Q: The target is N-(5'-phosphoribosyl)anthranilate isomerase from Metallosphaera.

Target sequence: MTKLKVCGIATLDDAIELAKLNVHMLGFVTDPISPRYVKFDFLNFLKSLTLPLVSVNVFNIREAIRRTPSNFLIQVHRILNDDEMDIMTTYERKFIMYVPMSERYLPYLEKALNLTGMVLLDLERKSDKPDLNFASKVLKDHPEVGIGGGINLDNVREFLKLEPGWIDVSRGVEDFPGKKNLNKVRKLLEVIA

Starting minibinder: MTVEEKKEIIMSGLPPATVARFEDYIEDVKGDDEAKAETFNTAYSEYPKFDSMEEFDDHYSSI

Predicted starting complex, target first:
Amino acid sequence: MTKLKVCGIATLDDAIELAKLNVHMLGFVTDPISPRYVKFDFLNFLKSLTLPLVSVNVFNIREAIRRTPSNFLIQVHRILNDDEMDIMTTYERKFIMYVPMSERYLPYLEKALNLTGMVLLDLERKSDKPDLNFASKVLKDHPEVGIGGGINLDNVREFLKLEPGWIDVSRGVEDFPGKKNLNKVRKLLEVIA
Amino acid sequence: MTVEEKKEIIMSGLPPATVARFEDYIEDVKGDDEAKAETFNTAYSEYPKFDSMEEFDDHYSSI
Repeated sequence: MTKLKVCGIATLDDAIELAKLNVHMLGFVTDPISPRYVKFDFLNFLKSLTLPLVSVNVFNIREAIRRTPSNFLIQVHRILNDDEMDIMTTYERKFIMYVPMSERYLPYLEKALNLTGMVLLDLERKSDKPDLNFASKVLKDHPEVGIGGGINLDNVREFLKLEPGWIDVSRGVEDFPGKKNLNKVRKLLEVIA
Repeated sequence: MTVEEKKEIIMSGLPPATVARFEDYIEDVKGDDEAKAETFNTAYSEYPKFDSMEEFDDHYSSI
């Protein structure tokens, strides 16, 4: 059964309501590069939630390791060099590693899969189209991998056909950056079920 | 070099809306001015520069 991660949550009300809907994983962008940015201190209001919670970071990874509460996963949403990957492995934290959804990144994908049990294939640029043929090839060997890439109610079935470990949705279920549309999330959960 | 001088140099490579969020991020740092300066230097030294705000948004506005 494919799980649903809702990412880019920026309010406590949305986090609480999404947890009540039984969304499988919640993501919070703690990197100021994003319009969906929340402060690390905001995460402390979420500690009572029992579902998996993720701090999502692009360029502030060392700060994220220091400041993300210990029960959260840390998503690394950029390509790391070998030194950065070595440093990451010195911490007893659970990481989600982003890999661009493109065959040219296959060598990096293989490195990421050796380092962590949680890899997300996603778009490099919002203007890119998701390479679902590549994702399908990856998922045949690694069915636990998550996929994202502009997923919404109109296209979600194309992604679900690949039977990924999870789908990662942000823009496709919001009214605007940082405000989720709970009705759209509810409908996505009905489609997944 | 002062923190303010480093700030101007580093932030000149980021879009204004992103700069504003980084200002808020730095203000949230616990500790004295030295701790804030270290957090600032780390965050901004790692951030790439782009040829245009449109290219920056294409990479990061969806995150």

All structures and binding outcomes here are computed, and none has been checked by experiment.

The binder's Asp24 forms a salt bridge with target Lys39, Glu55 grazes target Arg125, and Ser61 hydrogen-bonds to target Arg36 and Lys126. True or false: aspartate 24 to proline, glutamate 55 to glutamine and serine 61 to glycine would improve predicted binding.

A: False, the variant falls far behind, with no reliable pose. Proline and glycine may both destabilize their helices.

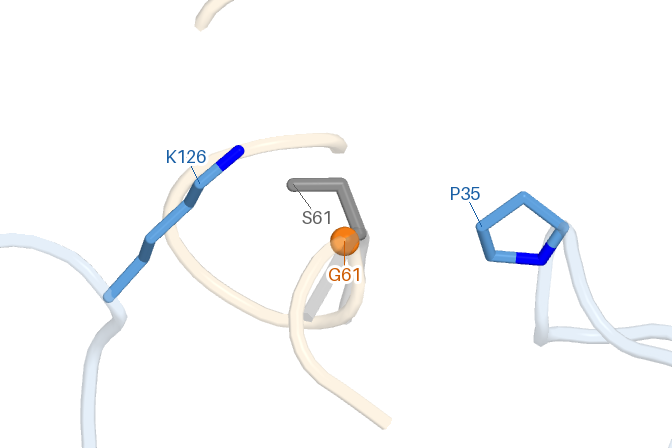
Serine 61 to glycine near target Pro35 and Lys126, with old side chains gray, new ones orange and target residues blue. Only one of the repeated predictions is pictured each time, with dashes for its possible hydrogen bonds; the text goes by what most predictions agree on, which may be fewer bonds.

Q: Do aspartate 24 to tyrosine and aspartate 57 to tryptophan, which only brushes target Lys126 beforehand, weaken or strengthen predicted binding?

A: They strengthen it greatly, giving a new incumbent. Tyr24 lies against target Tyr37 and Lys39, while Trp57 finds no steady partner. The pose shifts, bringing binder Phe22 onto target Ile33 and binder Tyr25 to target Glu63, so the gain may be partly indirect.

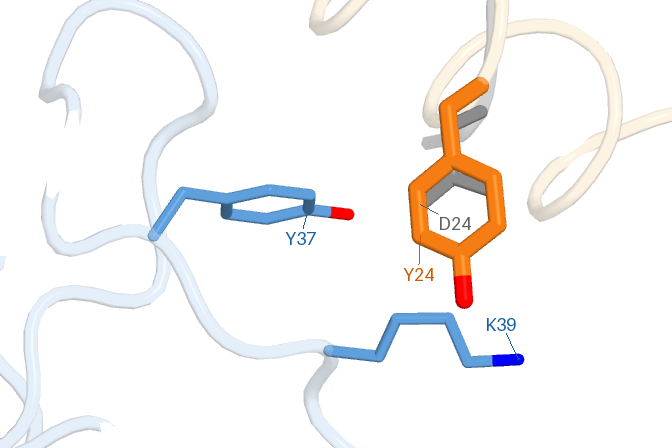
Aspartate 24 to tyrosine beside target Tyr37 and Lys39.

Q: Binder Thr39 skims target Phe59, Asn60 and Glu63, and Thr42 rests on target Phe59 and Arg78. After threonine 39 to tyrosine and threonine 42 to serine, how is binding predicted to fare?

A: Probably far worse, with no trustworthy pose. Serine lacks a methyl group that may help cover target Phe59.

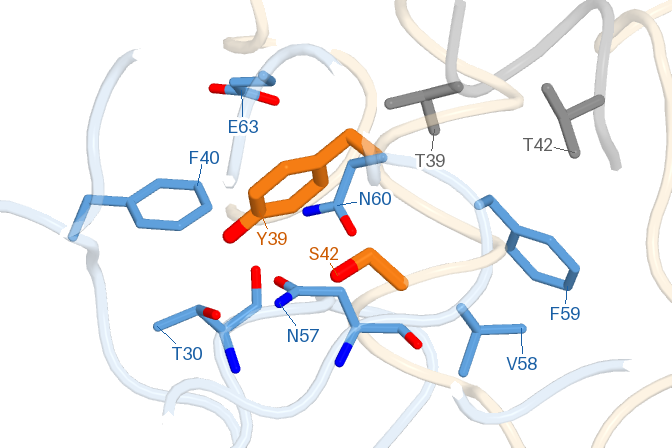
Threonine 39 to tyrosine and threonine 42 to serine, overlaid on the earlier pose near target Phe59 and Asn60.

Q: Binder His59 hydrogen-bonds to target Glu124's backbone. True or false: threonine 39 to tyrosine with histidine 59 to tyrosine would beat the incumbent in predicted binding.

A: False, it does far worse. Without a dependable pose, the cause is unclear.

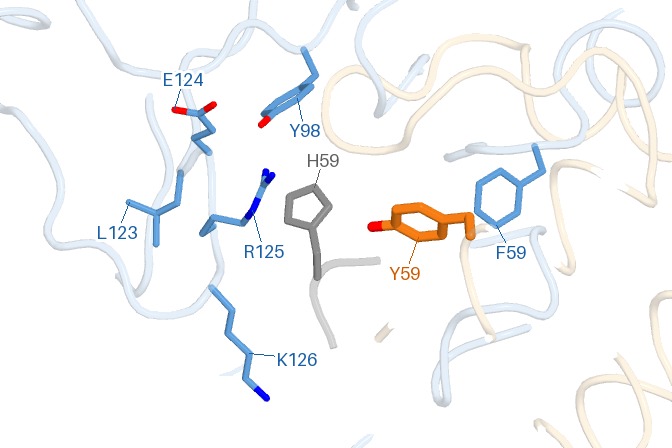
Histidine 59 to tyrosine, overlaid on the earlier pose near target Glu124 and Arg125.

Q: Does tyrosine 24 to aspartate, removing the ring from target Tyr37 and Lys39, weaken or strengthen predicted binding when combined with threonine 39 to tyrosine and threonine 42 to serine?

A: It weakens sharply. The binder shifts, and none of the three new residues keeps hold of the target. The latter two mutations already fare badly without Asp24.

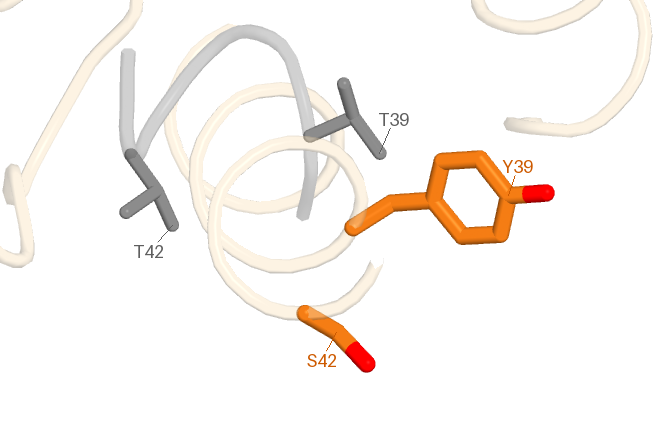
Threonine 39 to tyrosine and threonine 42 to serine, with the old binder overlaid on the new pose and no target residue nearby.

Q: Binder Val19 has no steady target contact. What is expected after valine 19 to alanine, threonine 42 to serine and histidine 59 to tyrosine?

A: Probably much poorer binding, and no credible pose. Ser42 is again suspect, though never tested alone.

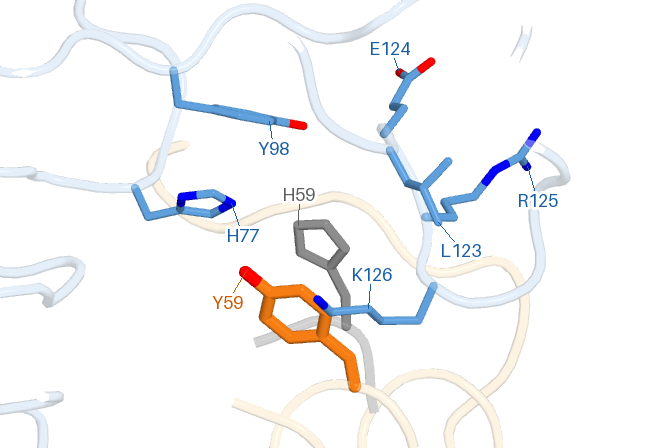
Histidine 59 to tyrosine near target Glu124, Arg125 and Lys126.

Q: Binder Arg21 hydrogen-bonds to the target backbone from Pro32 to Ser34, Asp28 pairs with target Lys39 and Arg67, and Tyr60 contacts target Ile33, Val58, Phe59 and Arg78. True or false: arginine 21 to alanine, aspartate 28 to methionine and tyrosine 60 to leucine would win on predicted binding.

A: False, the variant loses heavily and has no convincing pose. Giving up hydrogen bonds, salt bridges and a ring together is probably too much.

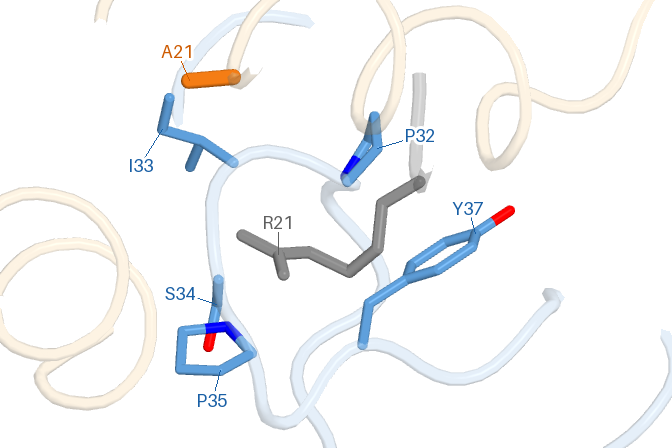
Arginine 21 to alanine, overlaid on the earlier pose near target Pro32, Ile33 and Ser34.

Q: Binder Pro48 has no steady target contact in the incumbent. Do threonine 39 to tyrosine, proline 48 to leucine and histidine 59 to tyrosine weaken or strengthen predicted binding?

A: They strengthen it, and this becomes the incumbent. Tyr39 hydrogen-bonds to target Asp31 and nestles against Pro32, Phe59 and Asn60. Binder Tyr59 lies along target Glu124 and Arg125. The same tyrosines fare badly without Leu48, so it matters here, although it has no steady target contact to explain why.

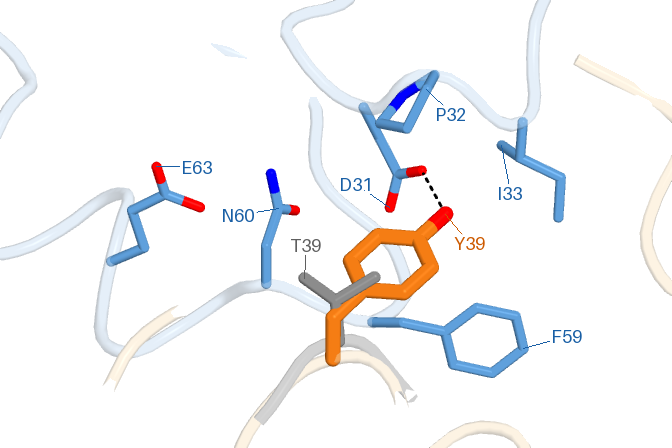
Threonine 39 to tyrosine among target Asp31, Pro32, Phe59 and Asn60.

Q: Binder Arg21 still holds the target backbone, Phe22 touches target Pro32 and Ile33, and Ala43 touches target Phe59. How is binding predicted to fare after arginine 21 to leucine, phenylalanine 22 to tyrosine and alanine 43 to lysine?

A: Probably far worse, with no reliable pose. Leucine cannot replace arginine's hydrogen bonds, and lysine may crowd target Phe59.

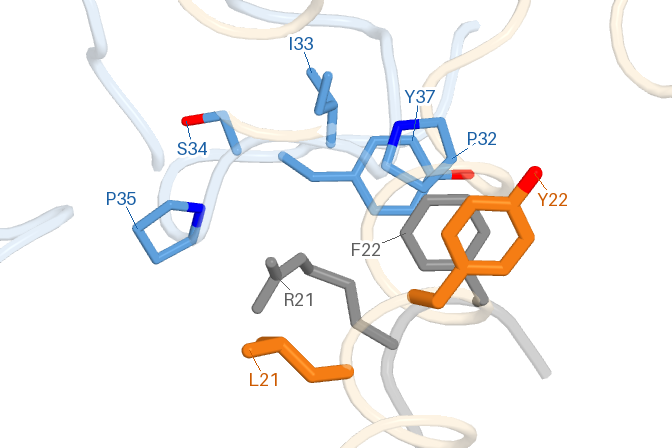
Arginine 21 to leucine and phenylalanine 22 to tyrosine, overlaid on the earlier pose near target Pro32 and Ile33.

Q: Binder Glu38 hydrogen-bonds to the target backbone from Ile61 to Glu63, and Tyr39 spans target Asp31 to Phe59. True or false: glutamate 38 to arginine with tyrosine 39 to glutamine would improve predicted binding.

A: False, it is far worse. Arg38 pairs with target Glu63 but sits near the like-charged Arg62 and loses the backbone bonds, which probably cap a target helix. Binder Gln39 still bonds to target Asp31 but leaves Phe59.

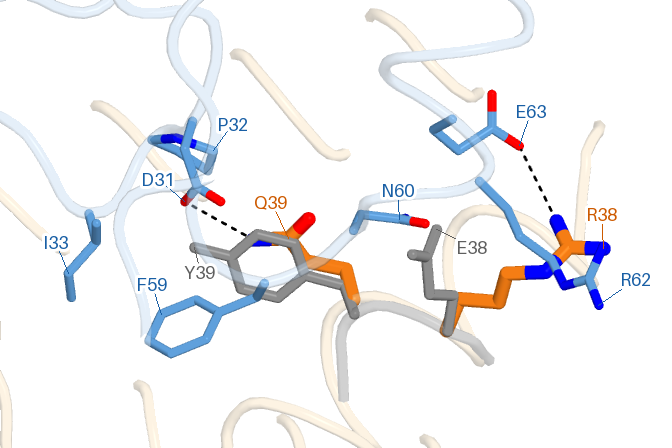
Glutamate 38 to arginine and tyrosine 39 to glutamine near target Asp31, Phe59, Arg62 and Glu63.

Q: Binder Trp57 now leans on target Ile33, and Ser62 on target Lys126. Do tryptophan 57 to histidine and serine 62 to alanine weaken or strengthen predicted binding?

A: They strengthen it, and both are kept. His57 only grazes target Ile33. Ala62 stays against target Lys126 and gains a backbone hydrogen bond to target Arg36. Smaller side chains may help the binder's tail settle.

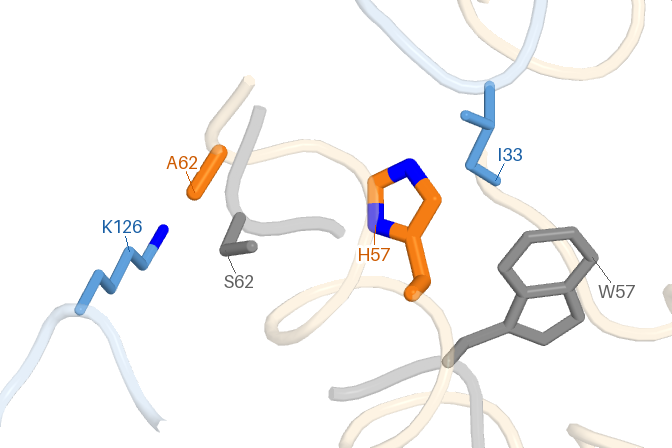
Serine 62 to alanine and tryptophan 57 to histidine near target Lys126 and Ile33.

Q: Binder Tyr39 now also bonds to target Ile33's backbone. What is expected after tyrosine 39 to asparagine, histidine 57 to tryptophan and alanine 62 to glutamine?

A: Probably much weaker binding. Trp57 hardly meets the target, and Gln62 adds a bond to target Lys126. Asn39 holds only target Asn60, so the lost ring is a plausible cause.

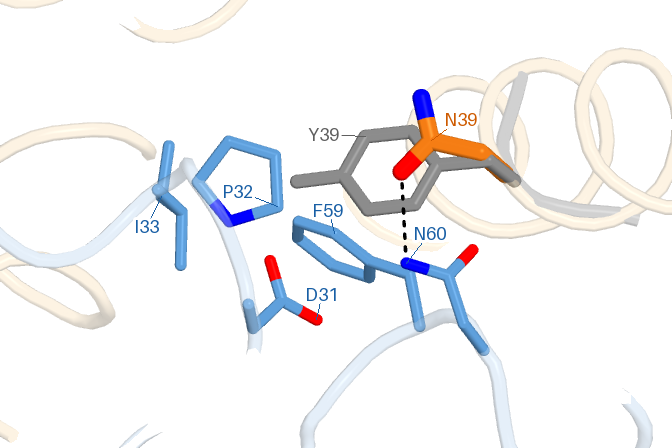
Tyrosine 39 to asparagine near target Asp31, Phe59 and Asn60.

Q: Binder Asp28 pairs with target Arg67 but lies near the acidic Asp41 and Glu63, while binder Glu55 has no steady partner. True or false: aspartate 28 to serine with glutamate 55 to asparagine would outperform the incumbent in predicted binding.

A: False, they roughly tie and the incumbent stays. Both new residues have little or no target contact. Losing attraction and repulsion together may cancel out.

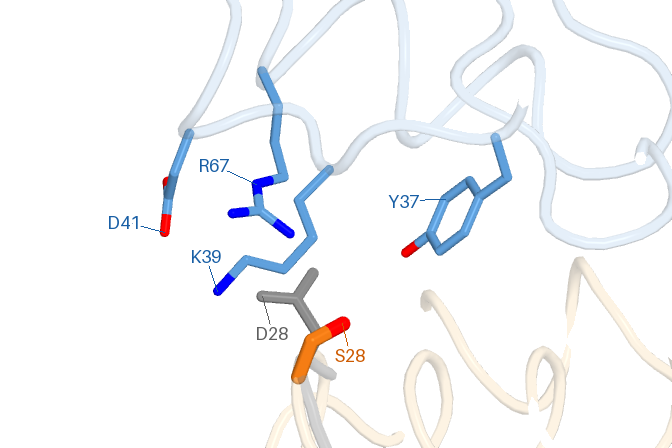
Aspartate 28 to serine near target Lys39, Asp41 and Arg67.

Q: Binder Ala20 has no steady partner, while Tyr39 both packs and hydrogen-bonds. Do alanine 20 to glutamate and tyrosine 39 to phenylalanine weaken or strengthen predicted binding?

A: Neither, it holds steady and the incumbent remains. Glu20 stays unengaged. Phe39 loses the hydrogen bonds but still covers target Pro32 and Phe59, suggesting that the ring matters more than the hydroxyl.

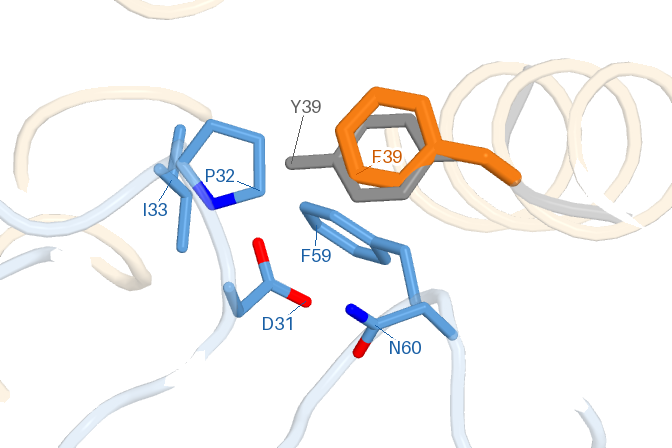
Tyrosine 39 to phenylalanine near target Asp31, Pro32 and Phe59.

Q: With binder Arg21 and Phe22 both against the target's Pro32 loop, how is binding predicted to fare after arginine 21 to lysine and phenylalanine 22 to tyrosine?

A: Probably less well. Lys21 keeps the packing but loses the backbone bonds, and Tyr22 leaves target Ile33. Positive charge alone seems insufficient, though either mutation could be responsible.

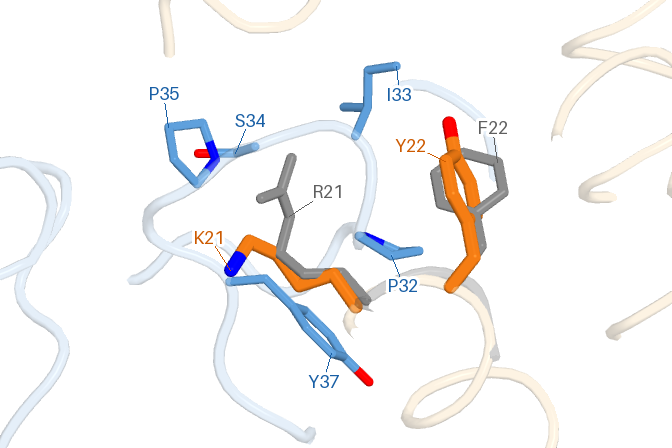
Arginine 21 to lysine and phenylalanine 22 to tyrosine along target Pro32 to Tyr37.

Q: Binder Val29 brushes target Glu63 and Arg67, Asp32 pairs with target Arg66, and Ala35 touches target Glu63. True or false: valine 29 to isoleucine, aspartate 32 to isoleucine and alanine 35 to methionine would improve predicted binding.

A: False, the variant underperforms. Ile29 and Met35 press on target Glu63, which loses its bond to binder Tyr25, and Ile32 forfeits the salt bridge. This charged patch seems ill suited to greasy bulk.

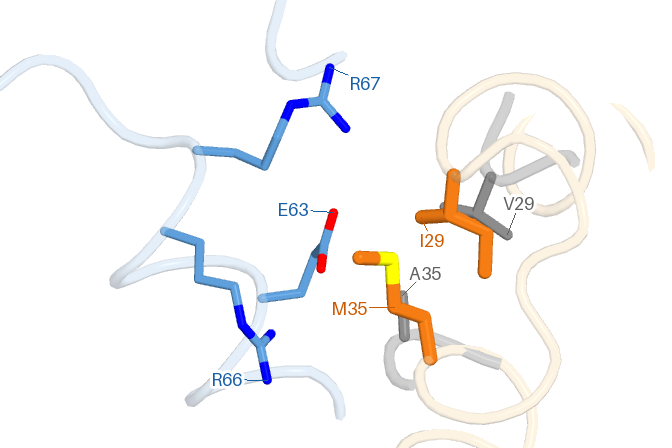
Alanine 35 to methionine and valine 29 to isoleucine near target Glu63, Arg66 and Arg67.

Q: Binder Tyr24 rests on target Tyr37 and Lys39, and Tyr59 on target Glu124 and Arg125. Do tyrosine 24 to aspartate and tyrosine 59 to glutamine weaken or strengthen predicted binding?

A: Neither, it is about level, so the incumbent stands. Asp24 pairs with target Lys39, and Gln59 bonds to the backbone of target Glu124 and Lys126. Polar contacts apparently substitute for the rings.

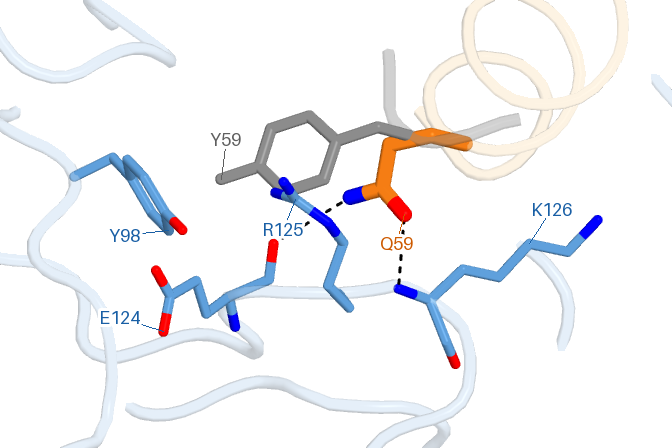
Tyrosine 59 to glutamine beside target Glu124, Arg125 and Lys126.

Q: Which design is best overall?

A: The incumbent, predicted to bind far better than the start, carries Tyr24, Tyr39, Leu48, His57, Tyr59 and Ala62: MTVEEKKEIIMSGLPPATVARFEYYIEDVKGDDEAKAEYFNTAYSEYLKFDSMEEFHDYYSAI

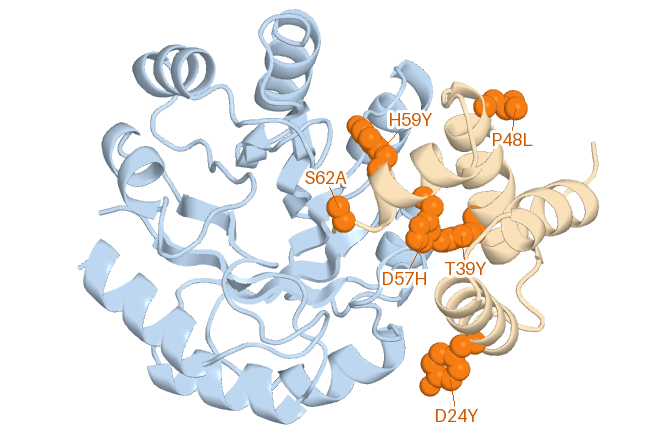
The final complex, with the target pale blue, the binder pale orange and changed side chains as orange spheres.

Q: What does this target want from a binder?

A: The predictions favor backbone hydrogen bonds around a packed center, though the evidence comes from combined mutations. Binder Arg21 holds the target's Pro32 to Ser34 backbone, and binder Glu38 holds its Ile61 to Glu63 backbone. An aromatic ring at binder position 39 joins Phe22, Thr42, Ala43 and Tyr60 in covering target Pro32, Ile33 and Phe59. Leu48 helps without steady contact, and a small residue at 62 suits the tail beside target Arg36. Binder positions 24, 28 and 59 tolerate some polar alternatives.

The predictions disfavor replacing binder Arg21, reversing the charge at 38, trimming Thr42, trading the ring at 39 for an amide, putting proline in the helix at 24, and adding hydrophobic bulk near target Glu63 and Arg66.